Antibody Fv design against a helix-hairpin-helix protein from Oceanospirillum sediminis

The target was a helix-hairpin-helix domain-containing protein from Oceanospirillum sediminis, and the sequence used may represent just one domain of it.

Target sequence: MWLILSCLLLSSGGALAETGPDQPKTEETQQSVATQTISINSATVNQLTLLKGIGIKKAERIVQYRTEHGPFKTLEAVTAVKGISLRIINQNREELTL

The binder was an antibody Fv, numbered here sequentially along each chain rather than by an antibody scheme.

Starting heavy (VH) and light (VL) chains: VH: QVQLQESGPGLVKPSETLSLTCAVSGYSISSMYYLGWIRQPPGKGLEWIGSIFSSGSTYYNPSLKSRVTISVDTSKNQFSLKLSSVTAADTAVYYCAGGNEESLYKYNWGQGTLVTVSS VL: QSVLTQPPSVSAAPGQKVTISCSGSSSNIGIFDVSWYQQLPGTAPKRLIYDDEPADSGIPDRFSGSKSGTSATLGITGLQTGDEADYYCGTLDSSQNRVFGGGTKLEIK

Predicted structure:
Amino acid sequence: MWLILSCLLLSSGGALAETGPDQPKTEETQQSVATQTISINSATVNQLTLLKGIGIKKAERIVQYRTEHGPFKTLEAVTAVKGISLRIINQNREELTL
Amino acid sequence: QVQLQESGPGLVKPSETLSLTCAVSGYSISSMYYLGWIRQPPGKGLEWIGSIFSSGSTYYNPSLKSRVTISVDTSKNQFSLKLSSVTAADTAVYYCAGGNEESLYKYNWGQGTLVTVSS
Amino acid sequence: QSVLTQPPSVSAAPGQKVTISCSGSSSNIGIFDVSWYQQLPGTAPKRLIYDDEPADSGIPDRFSGSKSGTSATLGITGLQTGDEADYYCGTLDSSQNRVFGGGTKLEIK
């Protein structure tokens, strides 16, 4: 199963936090969660660099790994990528999805 | 261990469709991360044909994209290659390859099958 | 013709050391790690090196990989007659297509 999209339903967010407000989708009543989750299986290099402990090179390796080996089946599987430790995954667990 | 084996006709006439099957044993194909086809013309180098992932997503070499279909039959634990409108330039050894969780950096390759395109 | 450029052949005596180069561009090797494949005569290729690490625990440590800028290098020390093979580099391009070098024949005399 590829392309697991995790959609957090967002209520009307405060504009302007961190520049570029998120627009709410229909149907949400969540607390003001201004950030979206980042899908490890579909995020771009630029999106991946928003994660703590992941710079350009690690992001490129994540993209290369999933392109060559297919989508990760668990977040823990991302530790197979060179330079990605379980600690890095755990630091970002609230922002990450498959 | 995962093992892959190609099968199909060794001789194909020009303008026809080359059709190969890769049988996978030792692992369920639905649990593999990567399945792909690579070819090697006699005496020449490797050329990636395309890949299919467990999600069903396919990626094809742009130079072949208009003629290539890769598909999976999970009930037979097999995946296949179809290459249409072949010419003598499509004569090659065709390899299937795939990876799973136990072989994260080691791809398992089939032994290859020669397909000759000849009138 | 190949996206990645390798010398057509190299040769060396048993026990010696050889390097095989792979030249690419900022749109492939400059972005992505390089793999090296060994193809013994009459057999399928096998992945030998992923970036600078062996692809499998059975790969002897006398095989090594490195890259700098847009070029990659496979190093083989302590050459044995069983190392006579074709060697290919491979990586992704910026469109995430798989690309290979043209191959290098290693001859052991």
């Amino acid at each position: 199963m590829w392309l697991i999209l995790s959609c957090l339903l967002l209520s009307s967010g405060g504009a302007l936090a961190e520049t570029g407000p998120d627009q709410p989708k229909t149907e949400e009543t969540q607390q003001s969660v201004a950030t979206q989750t980042i899908s490890i299986n579909s995020a771009t290099v630029n999106q991946l660099t928003l994660l703590k402990g992941i710079g350009i090179k690690k992001a490129e390796r994540i993209v290369q790994y999933r392109t060559e080996h297919g989508p990760f089946k668990t977040l823990e599987a991302v530790t197979a990528v060179k330079g990605i430790s379980l600690r890095i995954i755990n630091q970002n667990r609230e922002e990450l999805t498959l | 261990q995962v093992q892959l084996q190609e099968s199909g006709p060794g001789l194909v006439k020009p303008s026809e469709t080359l059709s190969l099957t890769c049988a996978v044993s030792g692992y369920s194909i639905s649990s593999m991360y990567y399945l792909g086809w690579i070819r090697q013309p006699p005496g020449k180098g490797l050329e990636w044909i395309g890949s299919i992932f467990s999600s069903g997503s396919t990626y094809y070499n742009p130079s072949l994209k208009s003629r290539v279909t890769i598909s999976v039959d999970t009930s037979k634990n097999q995946f296949s290659l179809k290459l249409s409108s072949v010419t003598a330039a499509d004569t090659a050894v065709y390899y299937c390859a795939g990876g799973n969780e136990e072989s994260l950096y080691k791809y398992n390759w089939g032994q290859g099958t020669l397909v000759t395109v000849s009138s | 013709q190949s996206v990645l450029t390798q010398p057509p052949s190299v040769s060396a005596a048993p026990g010696q050391k050889v390097t095989i180069s792979c030249s690419g561009s900022s749109s492939n090797i400059g972005i992505f790690d390089v793999s090296w494949y060994q193809q013994l005569p009459g057999t399928a290729p096998k992945r030998l090196i992923y970036d600078d690490e062996p692809a499998d625990s059975g790969i002897p440590d006398r095989f090594s990989g490195s890259k700098s800028g847009t070029s990659a290098t496979l190093g083989i020390t302590g050459l044995q007659t069983g190392d006579e093979a074709d060697y290919y580099c491979g990586t992704l391009d910026s469109s995430q297509n798989r690309v290979f070098g043209g191959g290098t024949k290693l001859e052991i005399k």

The site of interest on the target lay along the helix from Lys57 to His69, the loop from Gly70 to Lys73, and nearby Ala80 and Lys82. Every structure described here, and every gain, loss or tie, was computed rather than measured.

Each trial made several replacements in the parent sequence, meaning the best design up to that point, and was compared with it. The starting Fv had no reliably modelled position on the target.

Trial 1 put aspartate in place of heavy Glu101, threonine in place of heavy Leu104 and tryptophan in place of light Tyr50, and was a poorer predicted binder. It shortened an acid and made a hydrophobic residue more polar in CDR-H3, while enlarging a framework ring. Neither design docked convincingly, so no contact explained the decline.

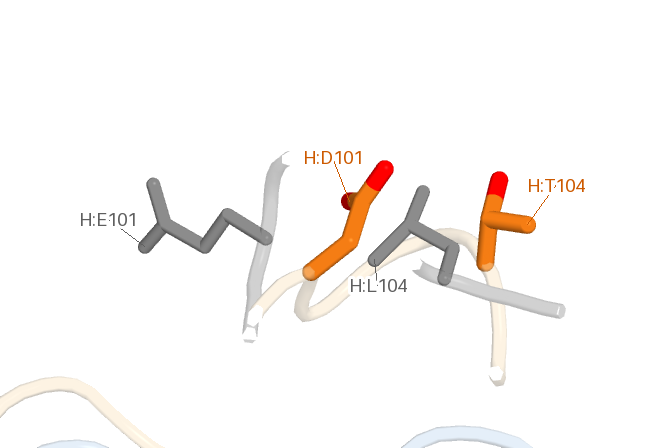
Heavy Asp101 and Thr104 in place of glutamate and leucine, with old side chains gray and new ones orange; target residues, blue in these close-ups, are too distant to appear. The close-ups each come from a single predicted structure, whose polar contacts are dashed; the description keeps to bonds found in a majority of the models.

Trial 2, with asparagine in place of heavy Ser31 and lysine in place of light Ile31, scored about level with the parent sequence in silico. Adding an amide to CDR-H1 and a positive charge to CDR-L1 left the placement uncertain, and neither replacement was kept.

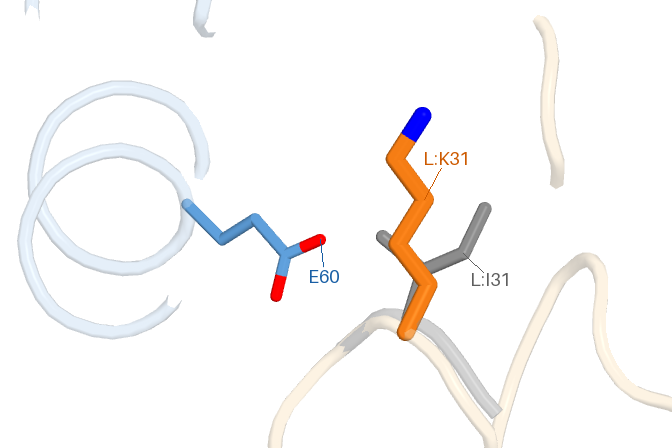
Lysine in place of light Ile31, with target Glu60.

In trial 3, threonine in place of heavy Ser57 and serine in place of heavy Tyr105 made predicted binding weaker. CDR-H2 gained a methyl group and CDR-H3 lost an aromatic ring, but there was no dependable interface in which to judge either.

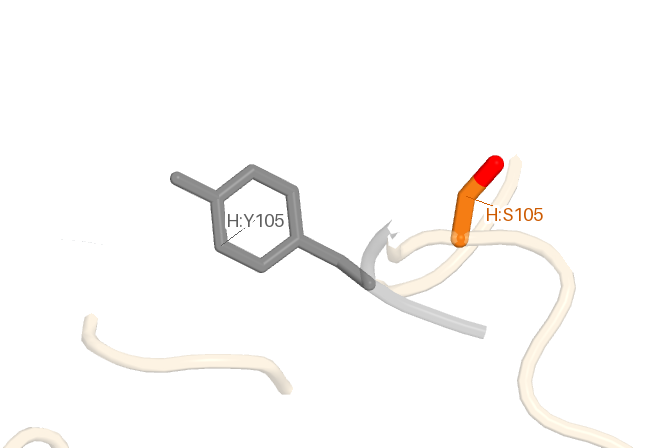
Serine in place of heavy Tyr105, with no target residue near enough to draw.

Trial 4 combined glutamine in place of heavy Tyr34 with valine in place of heavy Tyr105, and it underperformed in silico. Removing rings from CDR-H1 and CDR-H3 may have cost useful packing surface, although the binding mode remained unresolved.

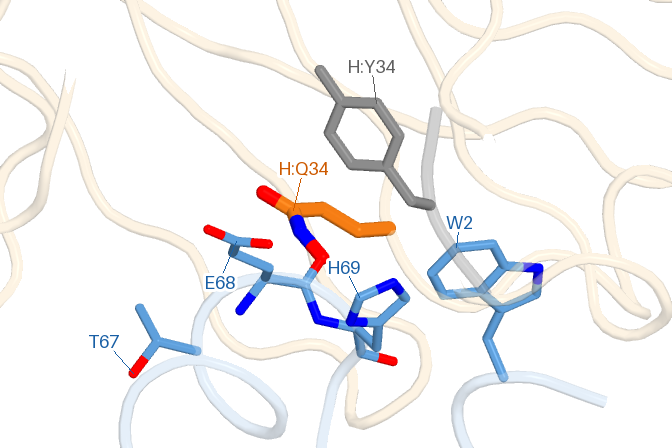
Glutamine in place of heavy Tyr34, with target Trp2, Thr67, Glu68 and His69.

With aspartate in place of heavy Ser31 and methionine in place of heavy Ser54, trial 5 scored below the parent sequence in silico. Neither the added charge in CDR-H1 nor the longer nonpolar side chain in CDR-H2 came with a trustworthy complex, so the cause was unclear.

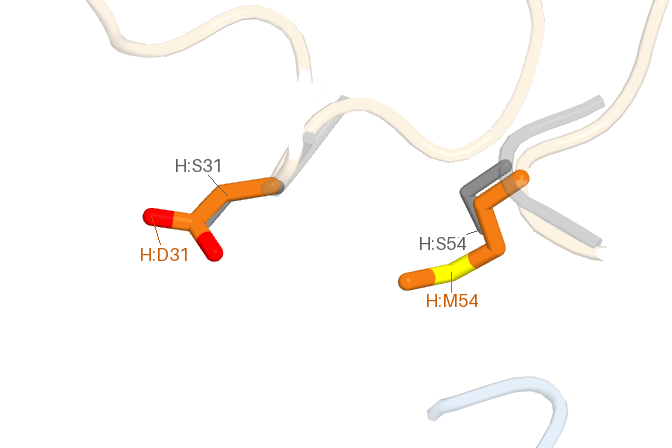
Heavy Asp31 and Met54 in place of serines, with no target residue within drawing range.

Trial 6 placed glutamate at heavy Tyr33, aspartate at light Ile31 and histidine at light Phe32, giving a poorer predicted binder. The first CDR of each chain became more acidic and less hydrophobic. Again there were no reliable contacts to interpret, and the starting design remained the parent sequence.

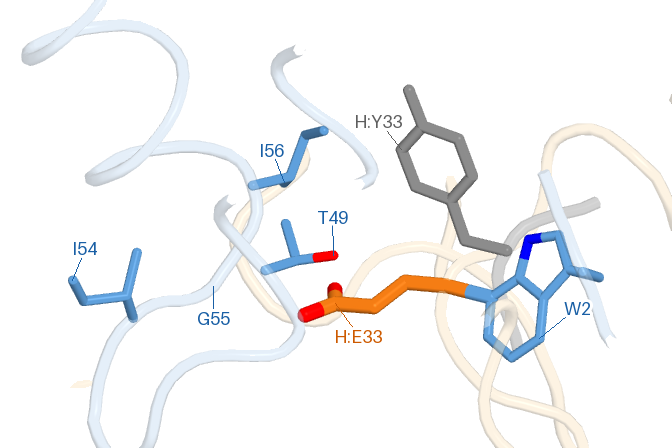
Glutamate in place of heavy Tyr33, with target Trp2, Thr49, Ile54, Gly55 and Ile56.

Trial 7 introduced lysine in place of heavy Tyr33 and glycine in place of light Asp33, and predicted binding was stronger. The Fv now took up a well-defined position, with heavy Lys33 in CDR-H1 against target His69 and the backbone of light Gly33 in CDR-L1 hydrogen bonded to target Gln64. Removing the aspartate may have let that backbone approach the helix, and both replacements made the Fv less negative toward a site bearing Glu60 and Glu68. Their separate effects were unknown, and both were carried forward.

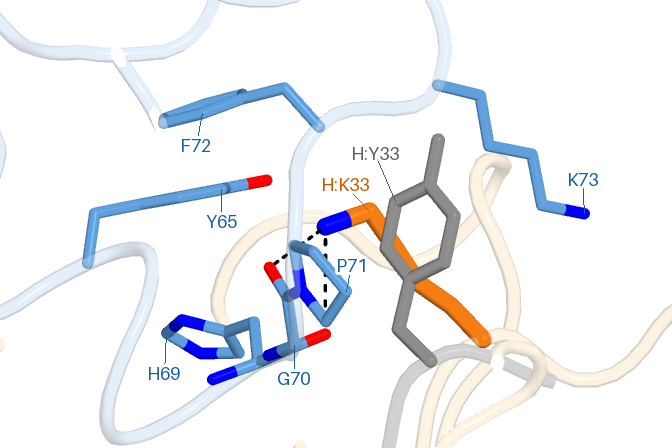
Lysine in place of heavy Tyr33, with target Tyr65, His69, Gly70, Pro71, Phe72 and Lys73.

Trial 8, with phenylalanine in place of light Tyr50 and tryptophan in place of light Ser94, was a much poorer predicted binder. Framework Tyr50 had hydrogen bonded to target Glu68 and rested on His69, whereas Ser94 in CDR-L3 had no consistent partner. The variant no longer docked reliably, perhaps because of the missing hydroxyl, the added bulk in CDR-L3, or both.

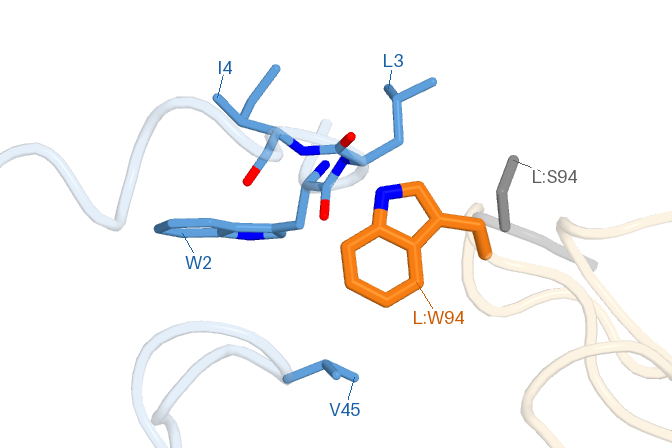
Tryptophan in place of light Ser94, overlaid on the earlier complex with target Trp2, Leu3, Ile4 and Val45.

In trial 9, serine in place of light Gly33 and phenylalanine in place of light Leu92 left predicted binding far weaker. Gly33 had offered its backbone to target Gln64, and Leu92 in CDR-L3 had fitted against Gln64, Thr67 and Glu68. Both replacements added volume against the same stretch of helix, so crowding was a plausible reason why the defined binding mode disappeared.

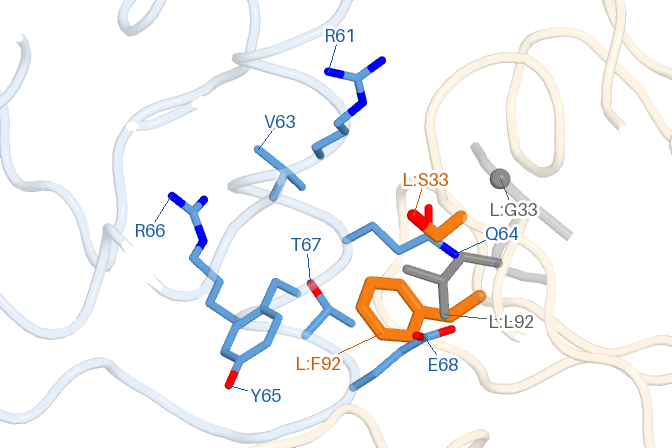
Light Ser33 and Phe92 in place of glycine and leucine, overlaid on the earlier complex with target Arg61 and Val63 through Glu68.

Trial 10 used leucine in place of heavy Tyr34 and glutamate in place of light Asp52, and it underperformed badly in silico. Tyr34 had lain against target His69, while Asp52 in CDR-L2 had formed a salt bridge with target Lys82. The variant could not be placed with confidence. Leucine lacks a flat ring and a polar group, and glutamate holds its charge farther out, so either could have spoiled the fit.

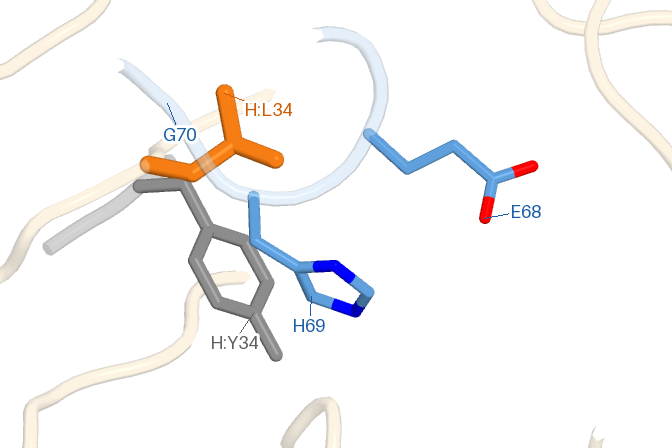
Leucine in place of heavy Tyr34, overlaid on the earlier complex with target Glu68, His69 and Gly70.

Trial 11 brought tryptophan in place of heavy Ser55, methionine in place of heavy Gly99 and tryptophan in place of light Phe32, and predicted binding was much stronger. In CDR-H2, Ser55 had only grazed target Pro71, but the tryptophan lay against it, a pairing that suits a proline ring. In CDR-H3, Met99 reached target His69 from a position that had made no lasting contact. Light Trp32 kept the phenylalanine's contacts with target Val63 and Gln64 and extended them to Glu60.

Elsewhere, heavy Lys33 and the backbone of heavy Leu104 gained hydrogen bonds to target Tyr65, and heavy Tyr34 met Glu68. Hydrogen bonds were lost from heavy Tyr105 to the target Ala80 backbone, from light Tyr50 to Glu68 and from light Gln96 to Thr67, so these were apparently dispensable. Fuller packing probably outweighed the losses, though no single replacement could be credited. This design became the parent sequence.

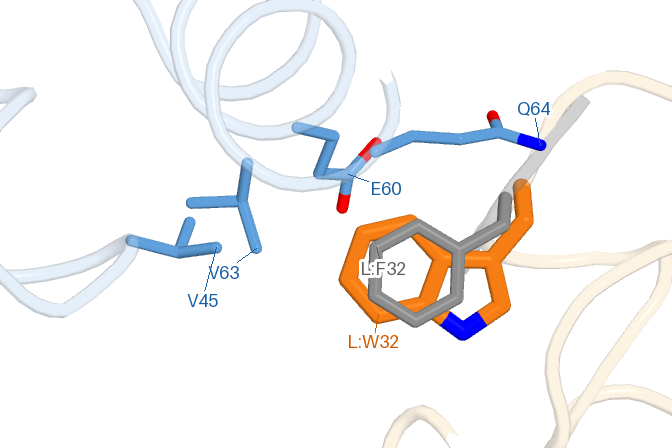
Tryptophan in place of light Phe32, with target Val45, Glu60, Val63 and Gln64.

Trial 12 put phenylalanine in place of light Trp32, tyrosine in place of light Asp52 and tryptophan in place of light Leu92, and scored far below the parent sequence in silico. It shrank the ring covering target Glu60, Val63 and Gln64, removed the acid paired with Lys82, and enlarged the residue facing Gln64, Thr67 and Glu68. No credible docking survived. Since Phe32 had been compatible with docking earlier, the other replacements were the likelier causes.

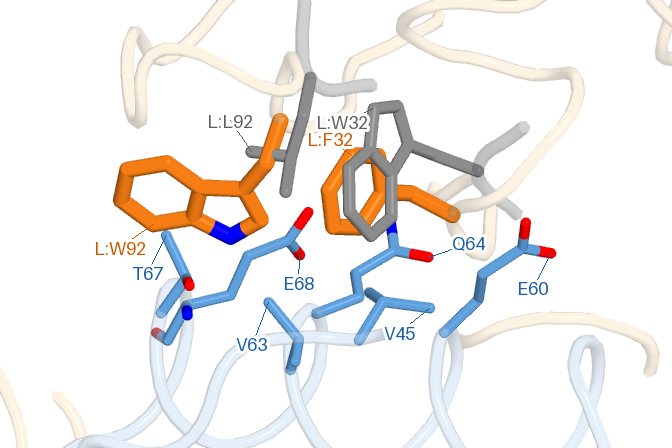
Light Phe32 and Trp92 in place of tryptophan and leucine, overlaid on the earlier complex with target Val45, Glu60, Val63, Gln64, Thr67 and Glu68.

With valine in place of light Tyr50 and asparagine in place of light Thr91, trial 13 was a far poorer predicted binder. Tyr50 had packed against target Tyr65 and His69, but in the variant's different binding orientation valine only brushed His69 and Gly70. Position 91 in CDR-L3 stayed peripheral, exchanging faint contact with Gln64 and Glu68 for faint contact with His69. Loss of the tyrosine's broad surface seemed the more likely explanation.

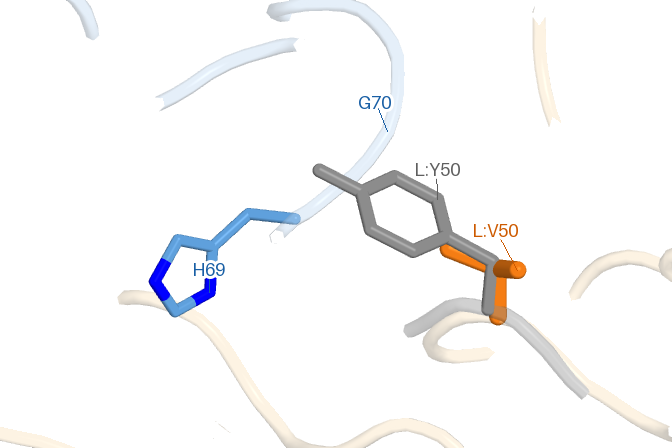
Valine in place of light Tyr50, with target His69 and Gly70.

In trial 14, glycine in place of heavy Ser103 and valine in place of heavy Tyr107 weakened predicted binding greatly. Within CDR-H3, Ser103 had lightly touched target Tyr65 and Tyr107 had hydrogen bonded to the Glu68 backbone; neither new residue held a contact. The Fv shifted, and Glu68 also lost its packing with heavy Tyr34 and its salt bridge with light Arg98. Heavy Phe53 gained contact with His69, and the bonds from heavy Tyr105 to Ala80 and light Gln96 to Thr67 returned, but evidently did not compensate.

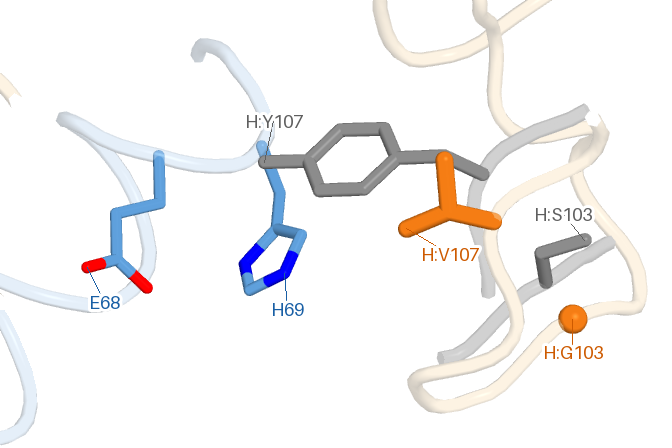
Heavy Gly103 and Val107 in place of serine and tyrosine, with target Glu68 and His69.

Trial 15 combined arginine in place of heavy Tyr107, tyrosine in place of light Ile31 and arginine in place of light Ser35, and it heavily underperformed in silico. Tyr107 had bonded to the target Glu68 backbone, Ile31 had leaned on Glu60, and Ser35 had just reached Glu68. The variant had no settled position. Arginines might seem suited to Glu68, but it already had basic partners, and more may have brought crowding and mutual repulsion.

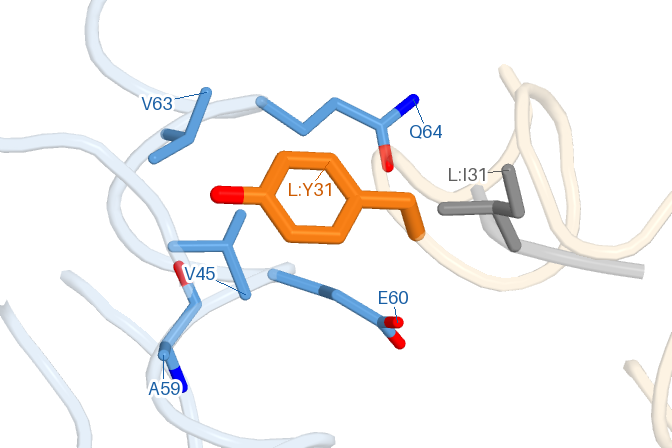
Tyrosine in place of light Ile31, overlaid on the earlier complex with target Val45, Ala59, Glu60, Val63 and Gln64.

Trial 16, with arginine in place of heavy Lys33, tryptophan in place of heavy Ser54 and tyrosine in place of light Leu92, gave far weaker predicted binding. Lys33 had hydrogen bonded to target Tyr65, Ser54 had skimmed Lys73, and Leu92 had sat against the helix. All grew larger, and reliable docking was lost. Every aromatic tried at light 92 had now accompanied such a loss, suggesting limited room there, although none was tested alone.

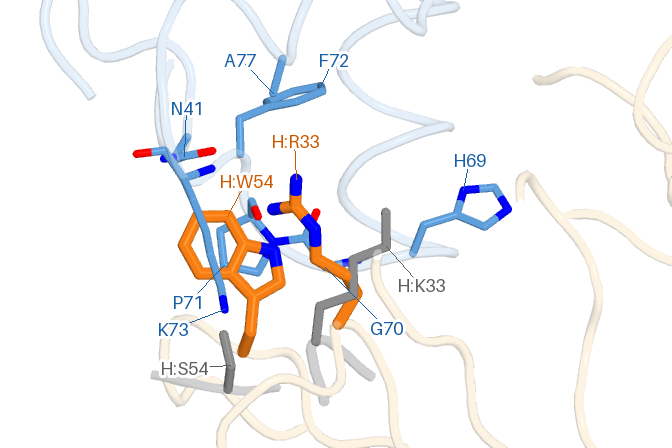
Heavy Arg33 and Trp54 in place of lysine and serine, overlaid on the earlier complex with target Asn41, His69 through Lys73, and Ala77.

Proline in place of heavy Lys33 and leucine in place of heavy Tyr107 made trial 17 a much poorer predicted binder. The hydrogen bonds to target Tyr65 and the Glu68 backbone both vanished, as neither new side chain could donate one. Proline made only slight contact with Thr67, and leucine had no stable partner. The Fv moved, breaking the salt bridge between light Arg47 and target Glu68.

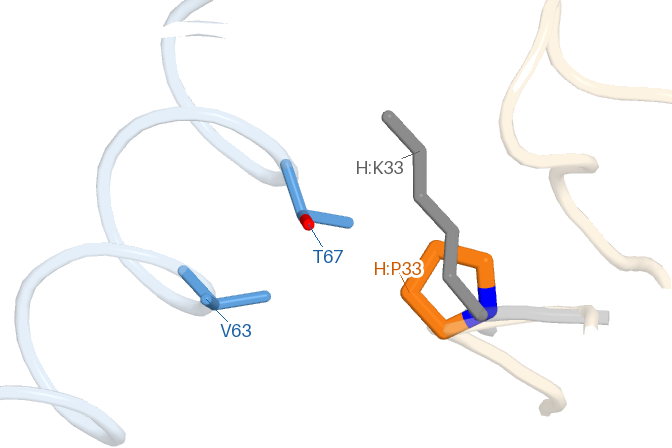
Proline in place of heavy Lys33, with target Val63 and Thr67.

Trial 18 put histidine in place of heavy Tyr34 and valine in place of heavy Leu104, and it outperformed the parent sequence in silico. Where Tyr34 had packed against target Glu68 and His69, histidine hydrogen bonded to the Glu68 backbone. Val104 retained the backbone bond to Tyr65 and added contact with Ala80. Heavy Phe53 also settled onto Glu68 and His69, and light Gln96 regained its bond to Thr67. The smaller side chains may have allowed a closer fit, with histidine offering both a ring and a donor, unlike the glutamine or leucine tried there. Both replacements were kept.

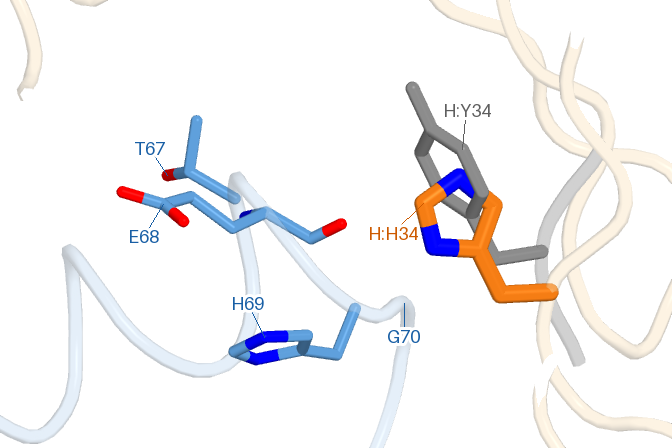
Histidine in place of heavy Tyr34, with target Thr67, Glu68, His69 and Gly70.

The trial 18 design was the best overall, a far better predicted binder than the start and with a confidently modelled interface. It carried heavy Lys33, His34, Trp55, Met99 and Val104, together with light Trp32 and Gly33.

Final sequences: VH: QVQLQESGPGLVKPSETLSLTCAVSGYSISSMKHLGWIRQPPGKGLEWIGSIFSWGSTYYNPSLKSRVTISVDTSKNQFSLKLSSVTAADTAVYYCAGMNEESVYKYNWGQGTLVTVSS VL: QSVLTQPPSVSAAPGQKVTISCSGSSSNIGIWGVSWYQQLPGTAPKRLIYDDEPADSGIPDRFSGSKSGTSATLGITGLQTGDEADYYCGTLDSSQNRVFGGGTKLEIK

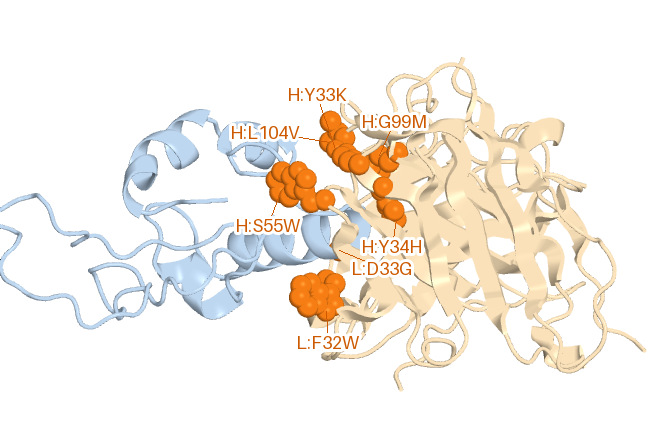
The whole final complex, with the target pale blue, the binder pale orange and side chains that differ from the start as orange spheres.

The predictions favored an interface centered on target Glu68 and His69. Glu68 took salt bridges from light Arg47 and Arg98, and backbone hydrogen bonds from heavy His34, heavy Tyr107 and light Arg98. His69 was surrounded by aromatic and nonpolar side chains at heavy Phe53, Met99 and Tyr107 and light Tyr50. Target Tyr65 accepted aromatic neighbors in heavy Tyr105 and light Tyr50, plus hydrogen bonds from heavy Lys33 and the Val104 backbone.

Around that center, the models favored broad rings, with light Trp32 over target Glu60, Val63 and Gln64 and heavy Trp55 over Pro71 and Lys73, but glycine at light 33 and leucine at light 92 close to the helix. Acids met the basic rim, light Asp51 pairing with target Arg61 and heavy Glu101 with Lys73. Light Lys67 remained near target Lys57, a possible repulsion that was never tested.

The predictions argued against aromatics at light 92, extra arginines near target Glu68, and replacing heavy Lys33, heavy Tyr107, light Gly33 or light Tyr50, though each caution rested on combined replacements. Overall they favored preserving the polar network at Glu68 and adding packing surface where the target left room.